Biochemist: The target is an Actinomycetes polyketide cyclase/dehydrase/lipid transport protein.

Target sequence: MAEFSVVQEVEAPAGAVWAALVDWPRHGDWAPLTVVRALPGPAEGVGAGFVARTGVGPLAFDDPMTVVAWQPPAGDAPGRCEVVKSGRIVHGRAWFAVTPLPGGRSRVVWFEDVTVSPRRITRYAGPALALAGRLGFAATLRAVARDVERDHAGGSPDGDGHRRAVIDGDTP

Starting minibinder: SRREEVERLFEEALAKLRRMLREGRDVGLVRFLIRGVEAFKPQFQAMADNLAEDQIREVERFLRRFIRGLDQ

Computed backbone of the complex, before any changes:
Amino acid sequence: MAEFSVVQEVEAPAGAVWAALVDWPRHGDWAPLTVVRALPGPAEGVGAGFVARTGVGPLAFDDPMTVVAWQPPAGDAPGRCEVVKSGRIVHGRAWFAVTPLPGGRSRVVWFEDVTVSPRRITRYAGPALALAGRLGFAATLRAVARDVERDHAGGSPDGDGHRRAVIDGDTP
Amino acid sequence: SRREEVERLFEEALAKLRRMLREGRDVGLVRFLIRGVEAFKPQFQAMADNLAEDQIREVERFLRRFIRGLDQ
């Protein structure tokens, strides 16, 4: 059983940070030893599903998640997303919030409240799992911050470069 | 470097656990601990570039306590 939060400030607008965080498969670029796959269904919003597979070989486990709350940032209003985790190994809930800060900056809070199923053997593993989880999410958010800051450092608060490319390609 | 010391401590822990396995006591627990250390080491290696020095020190302190606990 683990309950923790991680806080990361990002030198980028909340919209850019939000766009990165909700790009579920891209989490595989940031989270240690993790691959994330989107499930069939909505790509965004309540009901969106994805599975993170963490670890190597026979020690890997699946962490399926479904979005149950979805509130993108708008103006000065914070963004918030909550998921339910329904795996056999890890289940519970998590949420993250992206709060705009002055100067085109943001603060991310990521919260986890999860239970790990093999409780009868967690006596020796509990402290290690808690440490690894907290540090793993801290490293993940720091990696997100580095990528978003790099992409955004060139000026524009445009967090949707893919959409721009599609629009340009449609212009006869 | 502190990262190198942590990696050495992972190997020290594994060596000690494998010796305990050869000695035949608490085989189920020892196998579980070996699997845990083998899982944690690559996780640390994958996250280390994104950890602060004091976070790497947290891992070092944890491994030193773990190794000392095996002597009991």

Structural biologist: All the structures and binding outcomes we discuss are computed, not measured.

Biochemist: The first candidate has glutamate in place of Asn50 and glutamine in place of Glu58. The binder's loop residue Asn50 touches target Ala139 and Ala143 and hydrogen-bonds to Arg142 and Arg146. Glu58, on helix 3, forms a salt bridge with target Arg134. Gain, loss or wash?

Structural biologist: A large predicted loss. No reliable pose emerges, so the contacts can't tell us which mutation matters.

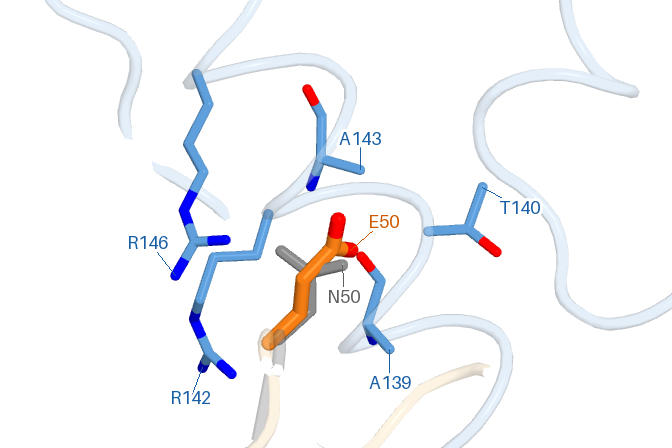
Glutamate (orange) in place of Asn50 (gray), overlaid on the earlier pose, near target Ala139, Arg142, Ala143 and Arg146 (blue). Here and below, any dashes link polar atoms that lie close in one sampled model; some don't hold up in repeat predictions, and the text doesn't count them.

Biochemist: Assume valine in place of Ala39, which grazes target Leu59 from helix 2, and leucine in place of Phe62, which rests against target Pro127, Ala128 and Leu131 from helix 3. Does predicted binding drop?

Structural biologist: Yes, steeply, and the binder's placement becomes uncertain. Leucine may cover that nonpolar patch less well than a ring, though valine could contribute.

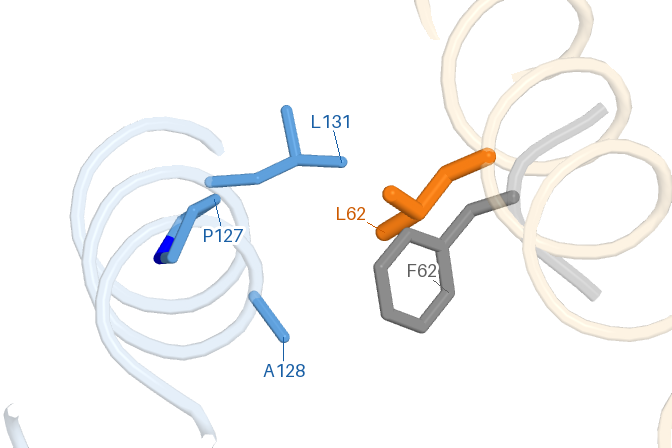
Leucine in place of Phe62, beside target Pro127, Ala128 and Leu131.

Biochemist: Weaker or stronger with alanine in place of Pro42 and lysine in place of Ile56? The proline brushes target Leu33; the isoleucine, on helix 3, has no lasting target contact.

Structural biologist: Stronger, by prediction, so this becomes the parent sequence. Neither position gains contacts, but others shift: binder Phe40 reaches target Leu131, and binder Gln43 moves from target Leu33 to Pro32. Removing proline may steady helix 2, although that mutation isn't isolated.

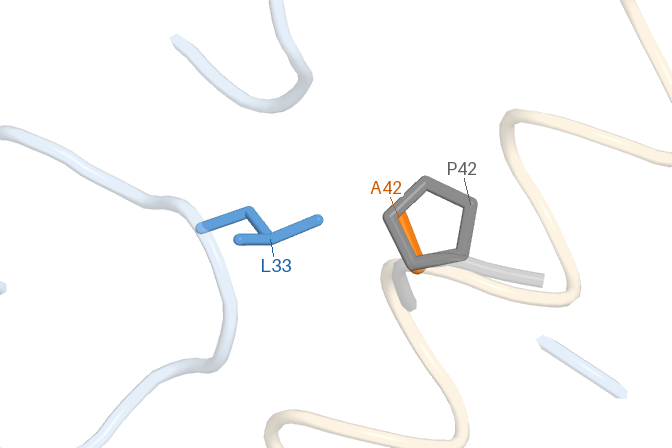
Alanine in place of Pro42, near target Leu33.

Biochemist: How does binding change with glutamate in place of Arg35 and threonine in place of Val37? Both are on helix 2, where only Arg35 steadily touches the target, at Leu59.

Structural biologist: Predicted binding improves, and both join the parent sequence. Glu35 only skims Leu59 and Thr37 makes no steady contact, so the contacts don't explain the gain.

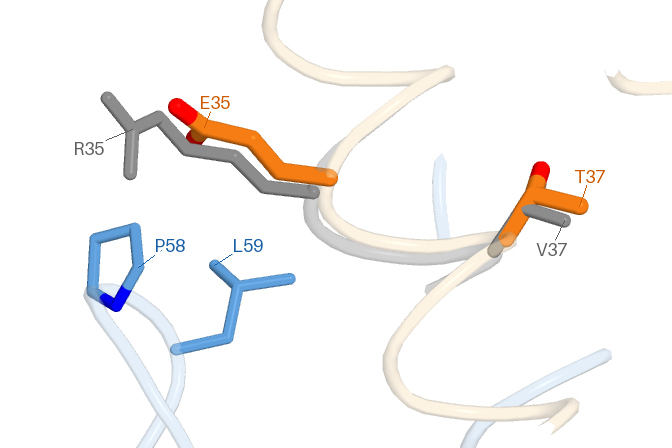
Glutamate in place of Arg35 and threonine in place of Val37, with target Pro58 and Leu59.

Biochemist: Quick check on leucine in place of that Glu35, with tyrosine in place of Asn50, the hydrogen-bond partner of target Arg146: gain, loss or wash?

Structural biologist: A heavy computed loss. Leu35 meets target Leu59, and Tyr50 lies along the target helix from Ala139 to Arg146. The hydrogen bond to Arg146 disappears, which may outweigh the added packing.

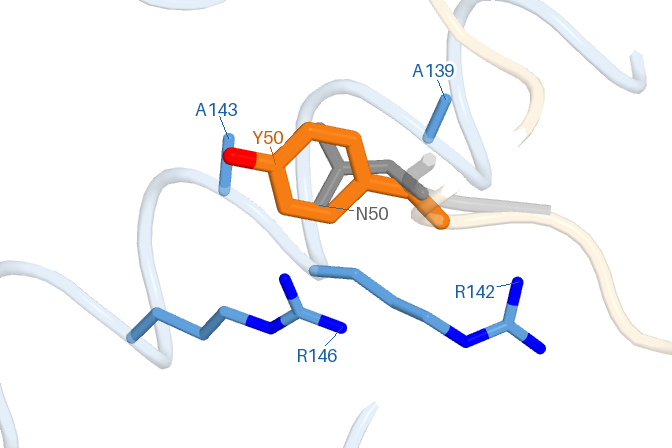
Tyrosine in place of Asn50, with target Ala139, Arg142, Ala143 and Arg146.

Biochemist: Suppose methionine in place of Glu35, beside target Leu59, and arginine in place of Phe62, on the target's Leu131 patch. Is binding expected to fall?

Structural biologist: Yes, sharply, with no dependable pose. A charge probably suits that nonpolar patch poorly, but I can't separate the two mutations.

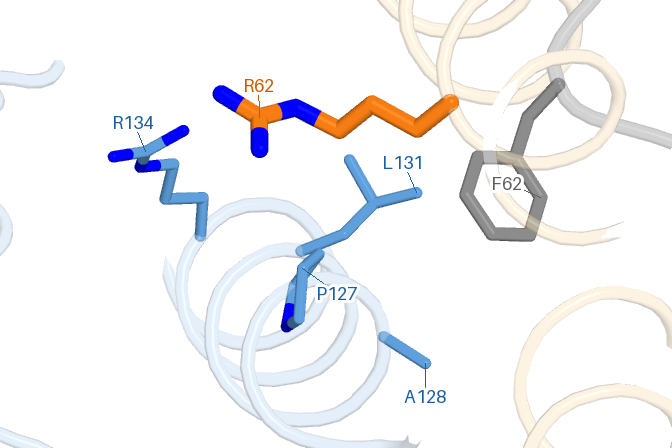
Arginine in place of Phe62, with target Pro127, Ala128, Leu131 and Arg134.

Biochemist: Take alanine in place of Gln43, which contacts the target's loop residue Pro32 from helix 2. Weaker or stronger?

Structural biologist: Much weaker in the model. Alanine hardly reaches target Pro32 and Leu33, suggesting that this position needs a longer side chain to span the gap.

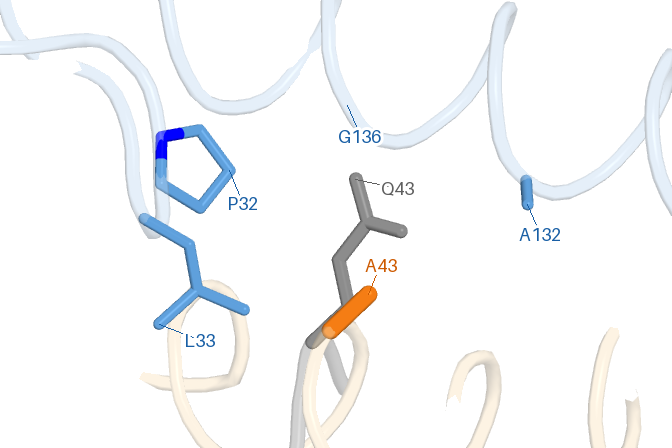
Alanine in place of Gln43, with target Pro32, Leu33, Ala132 and Gly136.

Biochemist: Briefly, what does tryptophan in place of Ala46 do? That helix 2 alanine sits against target Pro32 and Leu33.

Structural biologist: It erodes predicted binding. The ring keeps target Pro32 and adds Trp30 and Ala31, but loses Leu33. A small side chain probably fits more snugly against this loop.

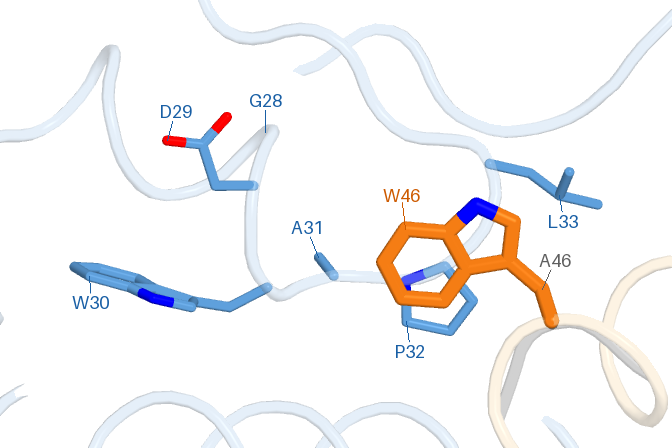
Tryptophan in place of Ala46, along target Gly28 through Leu33.

Biochemist: Now tryptophan in place of both Phe40 and Asn50. Phe40, on helix 2, touches target Leu131 and Ala132; Asn50 bonds to target Arg146. Gain, loss or wash?

Structural biologist: A large modelled loss. Trp40 adds target Ala128, and Trp50 lies against the target helix, but Arg146 loses its hydrogen bonds to binder position 50 and the Asp49 backbone. Extra bulk may be a poor trade for those bonds.

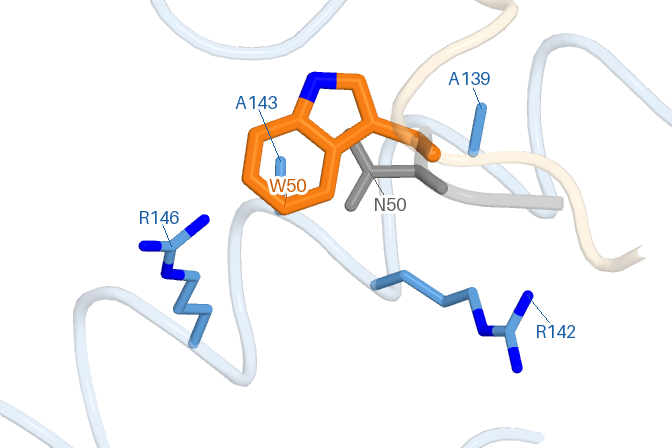
Tryptophan in place of Asn50, with target Ala139, Arg142, Ala143 and Arg146.

Biochemist: Assume asparagine in place of Phe32, which meets target Ala125 from helix 2, and tyrosine in place of Phe62, on the target's Leu131 patch. Does predicted binding drop?

Structural biologist: Yes, greatly. Asn32 holds no steady contact, Tyr62 loses target Pro127, and binder Asn50 loses target Ala143. Reduced nonpolar packing at either mutated site could be responsible.

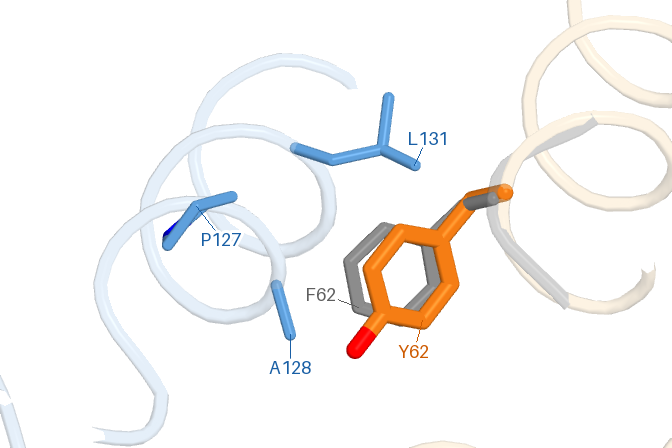
Tyrosine in place of Phe62, beside target Pro127, Ala128 and Leu131.

Biochemist: Weaker or stronger with phenylalanine in place of Glu35, which skims target Leu59, and leucine in place of Gly36, which has no regular target partner?

Structural biologist: Weaker, the model says. Phe35 settles against Leu59 and Leu36 grazes target Ala125, so the contacts offer no clear explanation.

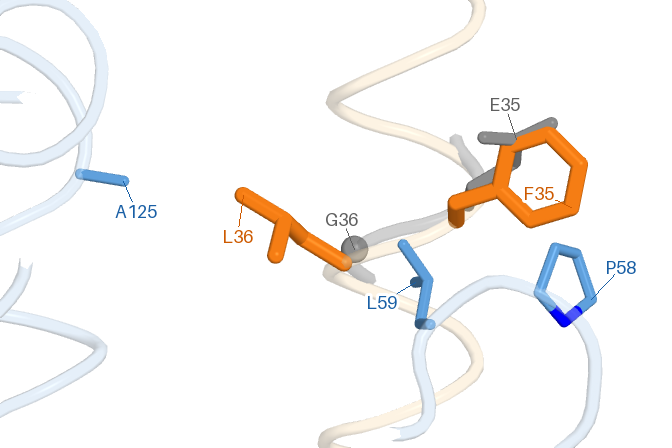
Phenylalanine in place of Glu35 and leucine in place of Gly36, with target Pro58, Leu59 and Ala125.

Biochemist: How does tyrosine in place of Gln43, the partner of target Pro32, change binding?

Structural biologist: It boosts predicted binding and enters the parent sequence. Tyr43 touches target Pro32, Leu33, Ala132 and Gly136. Bridging loop and helix plausibly outweighs two lost contacts, binder Phe40 with Leu131 and binder Asp49 with Arg146. That also fits alanine's poor showing here.

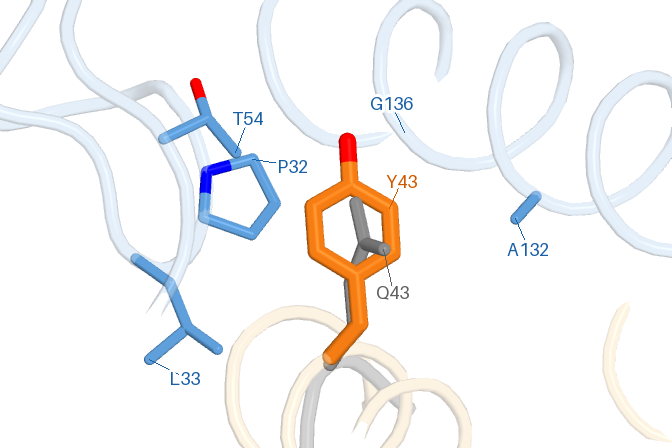
Tyrosine in place of Gln43, with target Pro32, Leu33, Thr54, Ala132 and Gly136.

Biochemist: Consider methionine in place of both Glu58 and Phe62. Both touch target Leu131, and Glu58 pairs with target Arg134. Gain, loss or wash?

Structural biologist: A major predicted loss. Both methionines reach Leu131, but the salt bridge and target Pro127 contact vanish, and binder Phe32 leaves target Ala125. Flexible nonpolar chains seem unable to replace the charge and ring together.

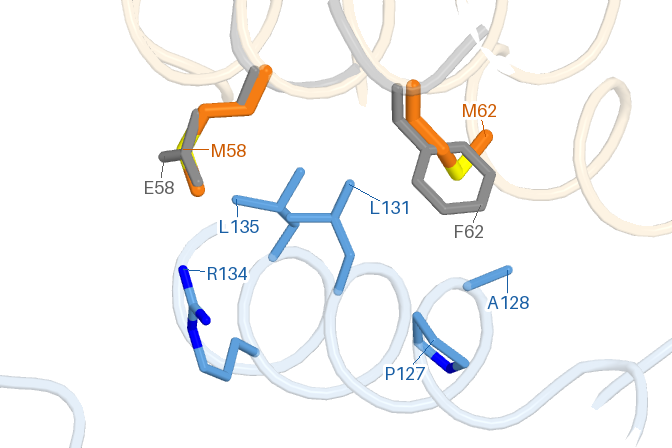
Methionine in place of Glu58 and Phe62, with target Pro127, Ala128, Leu131 and Arg134.

Biochemist: Suppose isoleucine in place of Met47, which touches target Pro32 and Leu135 from helix 2. Is binding expected to drop?

Structural biologist: Yes. Isoleucine keeps both contacts and adds target Ala139, but binder Tyr43 loses Pro32. Branching near the backbone may disturb its neighbour's fit.

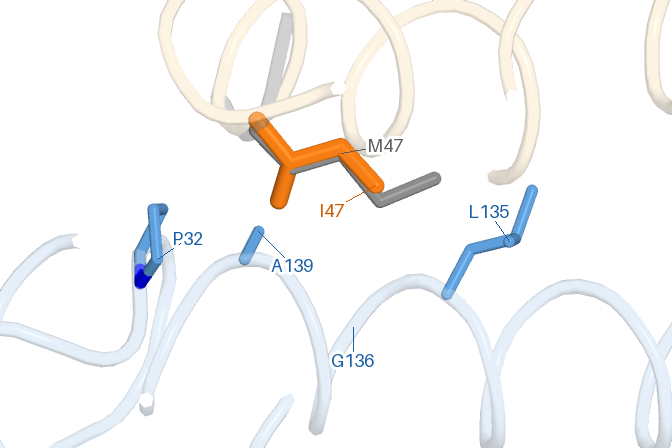
Isoleucine in place of Met47, with target Pro32, Leu135, Gly136 and Ala139.

Biochemist: With Tyr43 present, take tryptophan in place of Phe40 and Asn50 again. Phe40 now touches target Ala128 and Ala132, and Asn50 still bonds to target Arg146. Weaker or stronger?

Structural biologist: Predicted weaker. Trp40 hydrogen-bonds to the target's Ala128 backbone and reaches Leu131, while Trp50 bonds through backbone to target Arg142. Losing the Arg146 bond is again a possible cause.

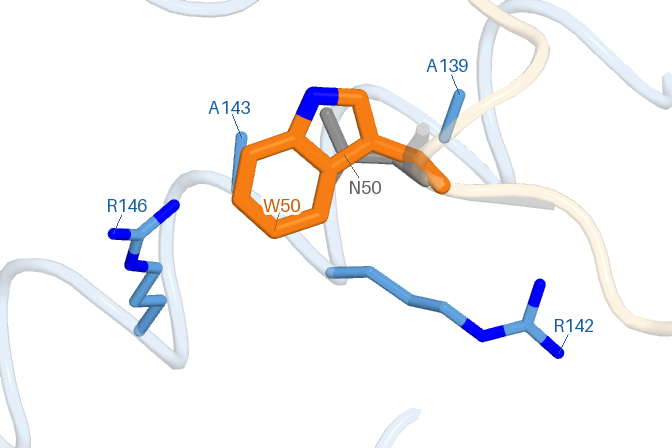
Tryptophan in place of Asn50, beside target Ala139, Arg142, Ala143 and Arg146.

Biochemist: What happens with arginine in place of Tyr43, which bridges the target's loop and helix, and serine in place of Phe62, which covers its Leu131 patch?

Structural biologist: Computed binding falls severely, leaving no trustworthy pose. Removing two aromatic rings probably sacrifices too much packing.

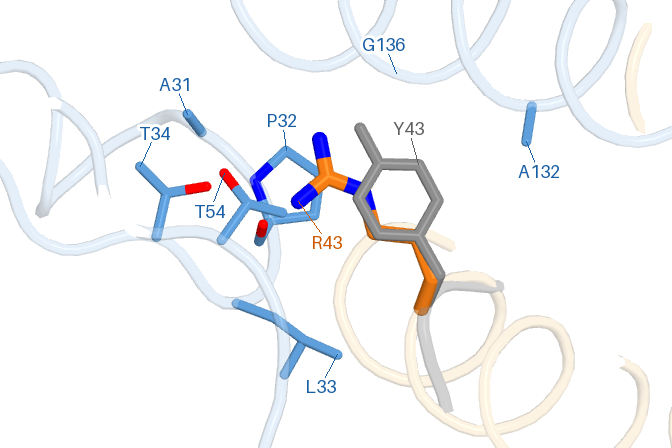
Arginine in place of Tyr43, overlaid on the earlier pose, with target Pro32, Leu33, Ala132 and Gly136.

Biochemist: And arginine in place of Leu51, a loop residue against target Leu135, with lysine in place of Glu58, the partner of target Arg134? Gain, loss or wash?

Structural biologist: A large predicted loss, without a reliable pose. Lysine could repel Arg134, and arginine would put a charge beside nonpolar Leu135.

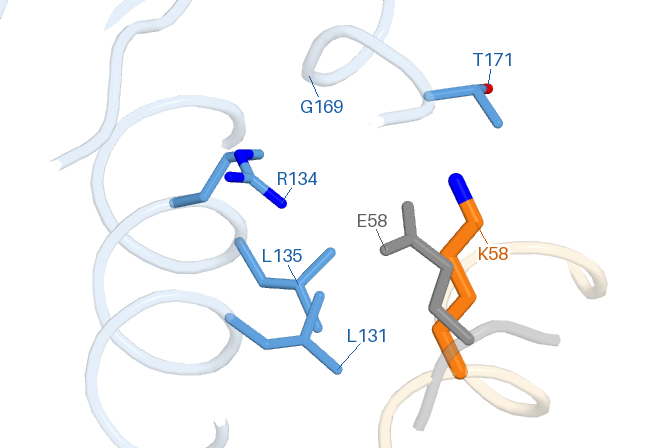
Lysine in place of Glu58, with target Leu131, Arg134 and Leu135.

Biochemist: Which candidate is best overall?

Structural biologist: The one carrying Glu35, Thr37, Ala42, Tyr43 and Lys56, which is predicted to bind far better than the start.

Final sequence: SRREEVERLFEEALAKLRRMLREGRDVGLVRFLIEGTEAFKAYFQAMADNLAEDQKREVERFLRRFIRGLDQ

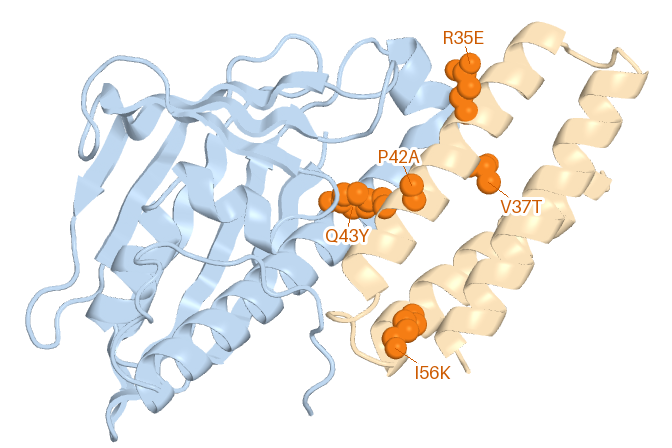
The final complex, with the target pale blue, the binder pale orange and side chains that differ from the start as orange spheres.

Biochemist: So what does this target want from a binder?

Structural biologist: The predictions favor a nonpolar face with specific polar partners. On the binder, Leu29 and Phe32 cover the area around target Tyr124, Phe40 and Phe62 cover Pro127 through Ala132, and Met47, Leu51 and Gln55 meet Leu135. Single mutations support tyrosine at 43 to span loop and helix, a small residue at 46, and methionine over isoleucine at 47.

Paired mutations suggest, less directly, keeping phenylalanine at 62, asparagine at 50 for target Arg146, and an acidic residue at 58 for target Arg134. The predictions favor avoiding bulky rings at 46 and 50, a very short side chain at 43, and positive charge at 51, 58 or 62.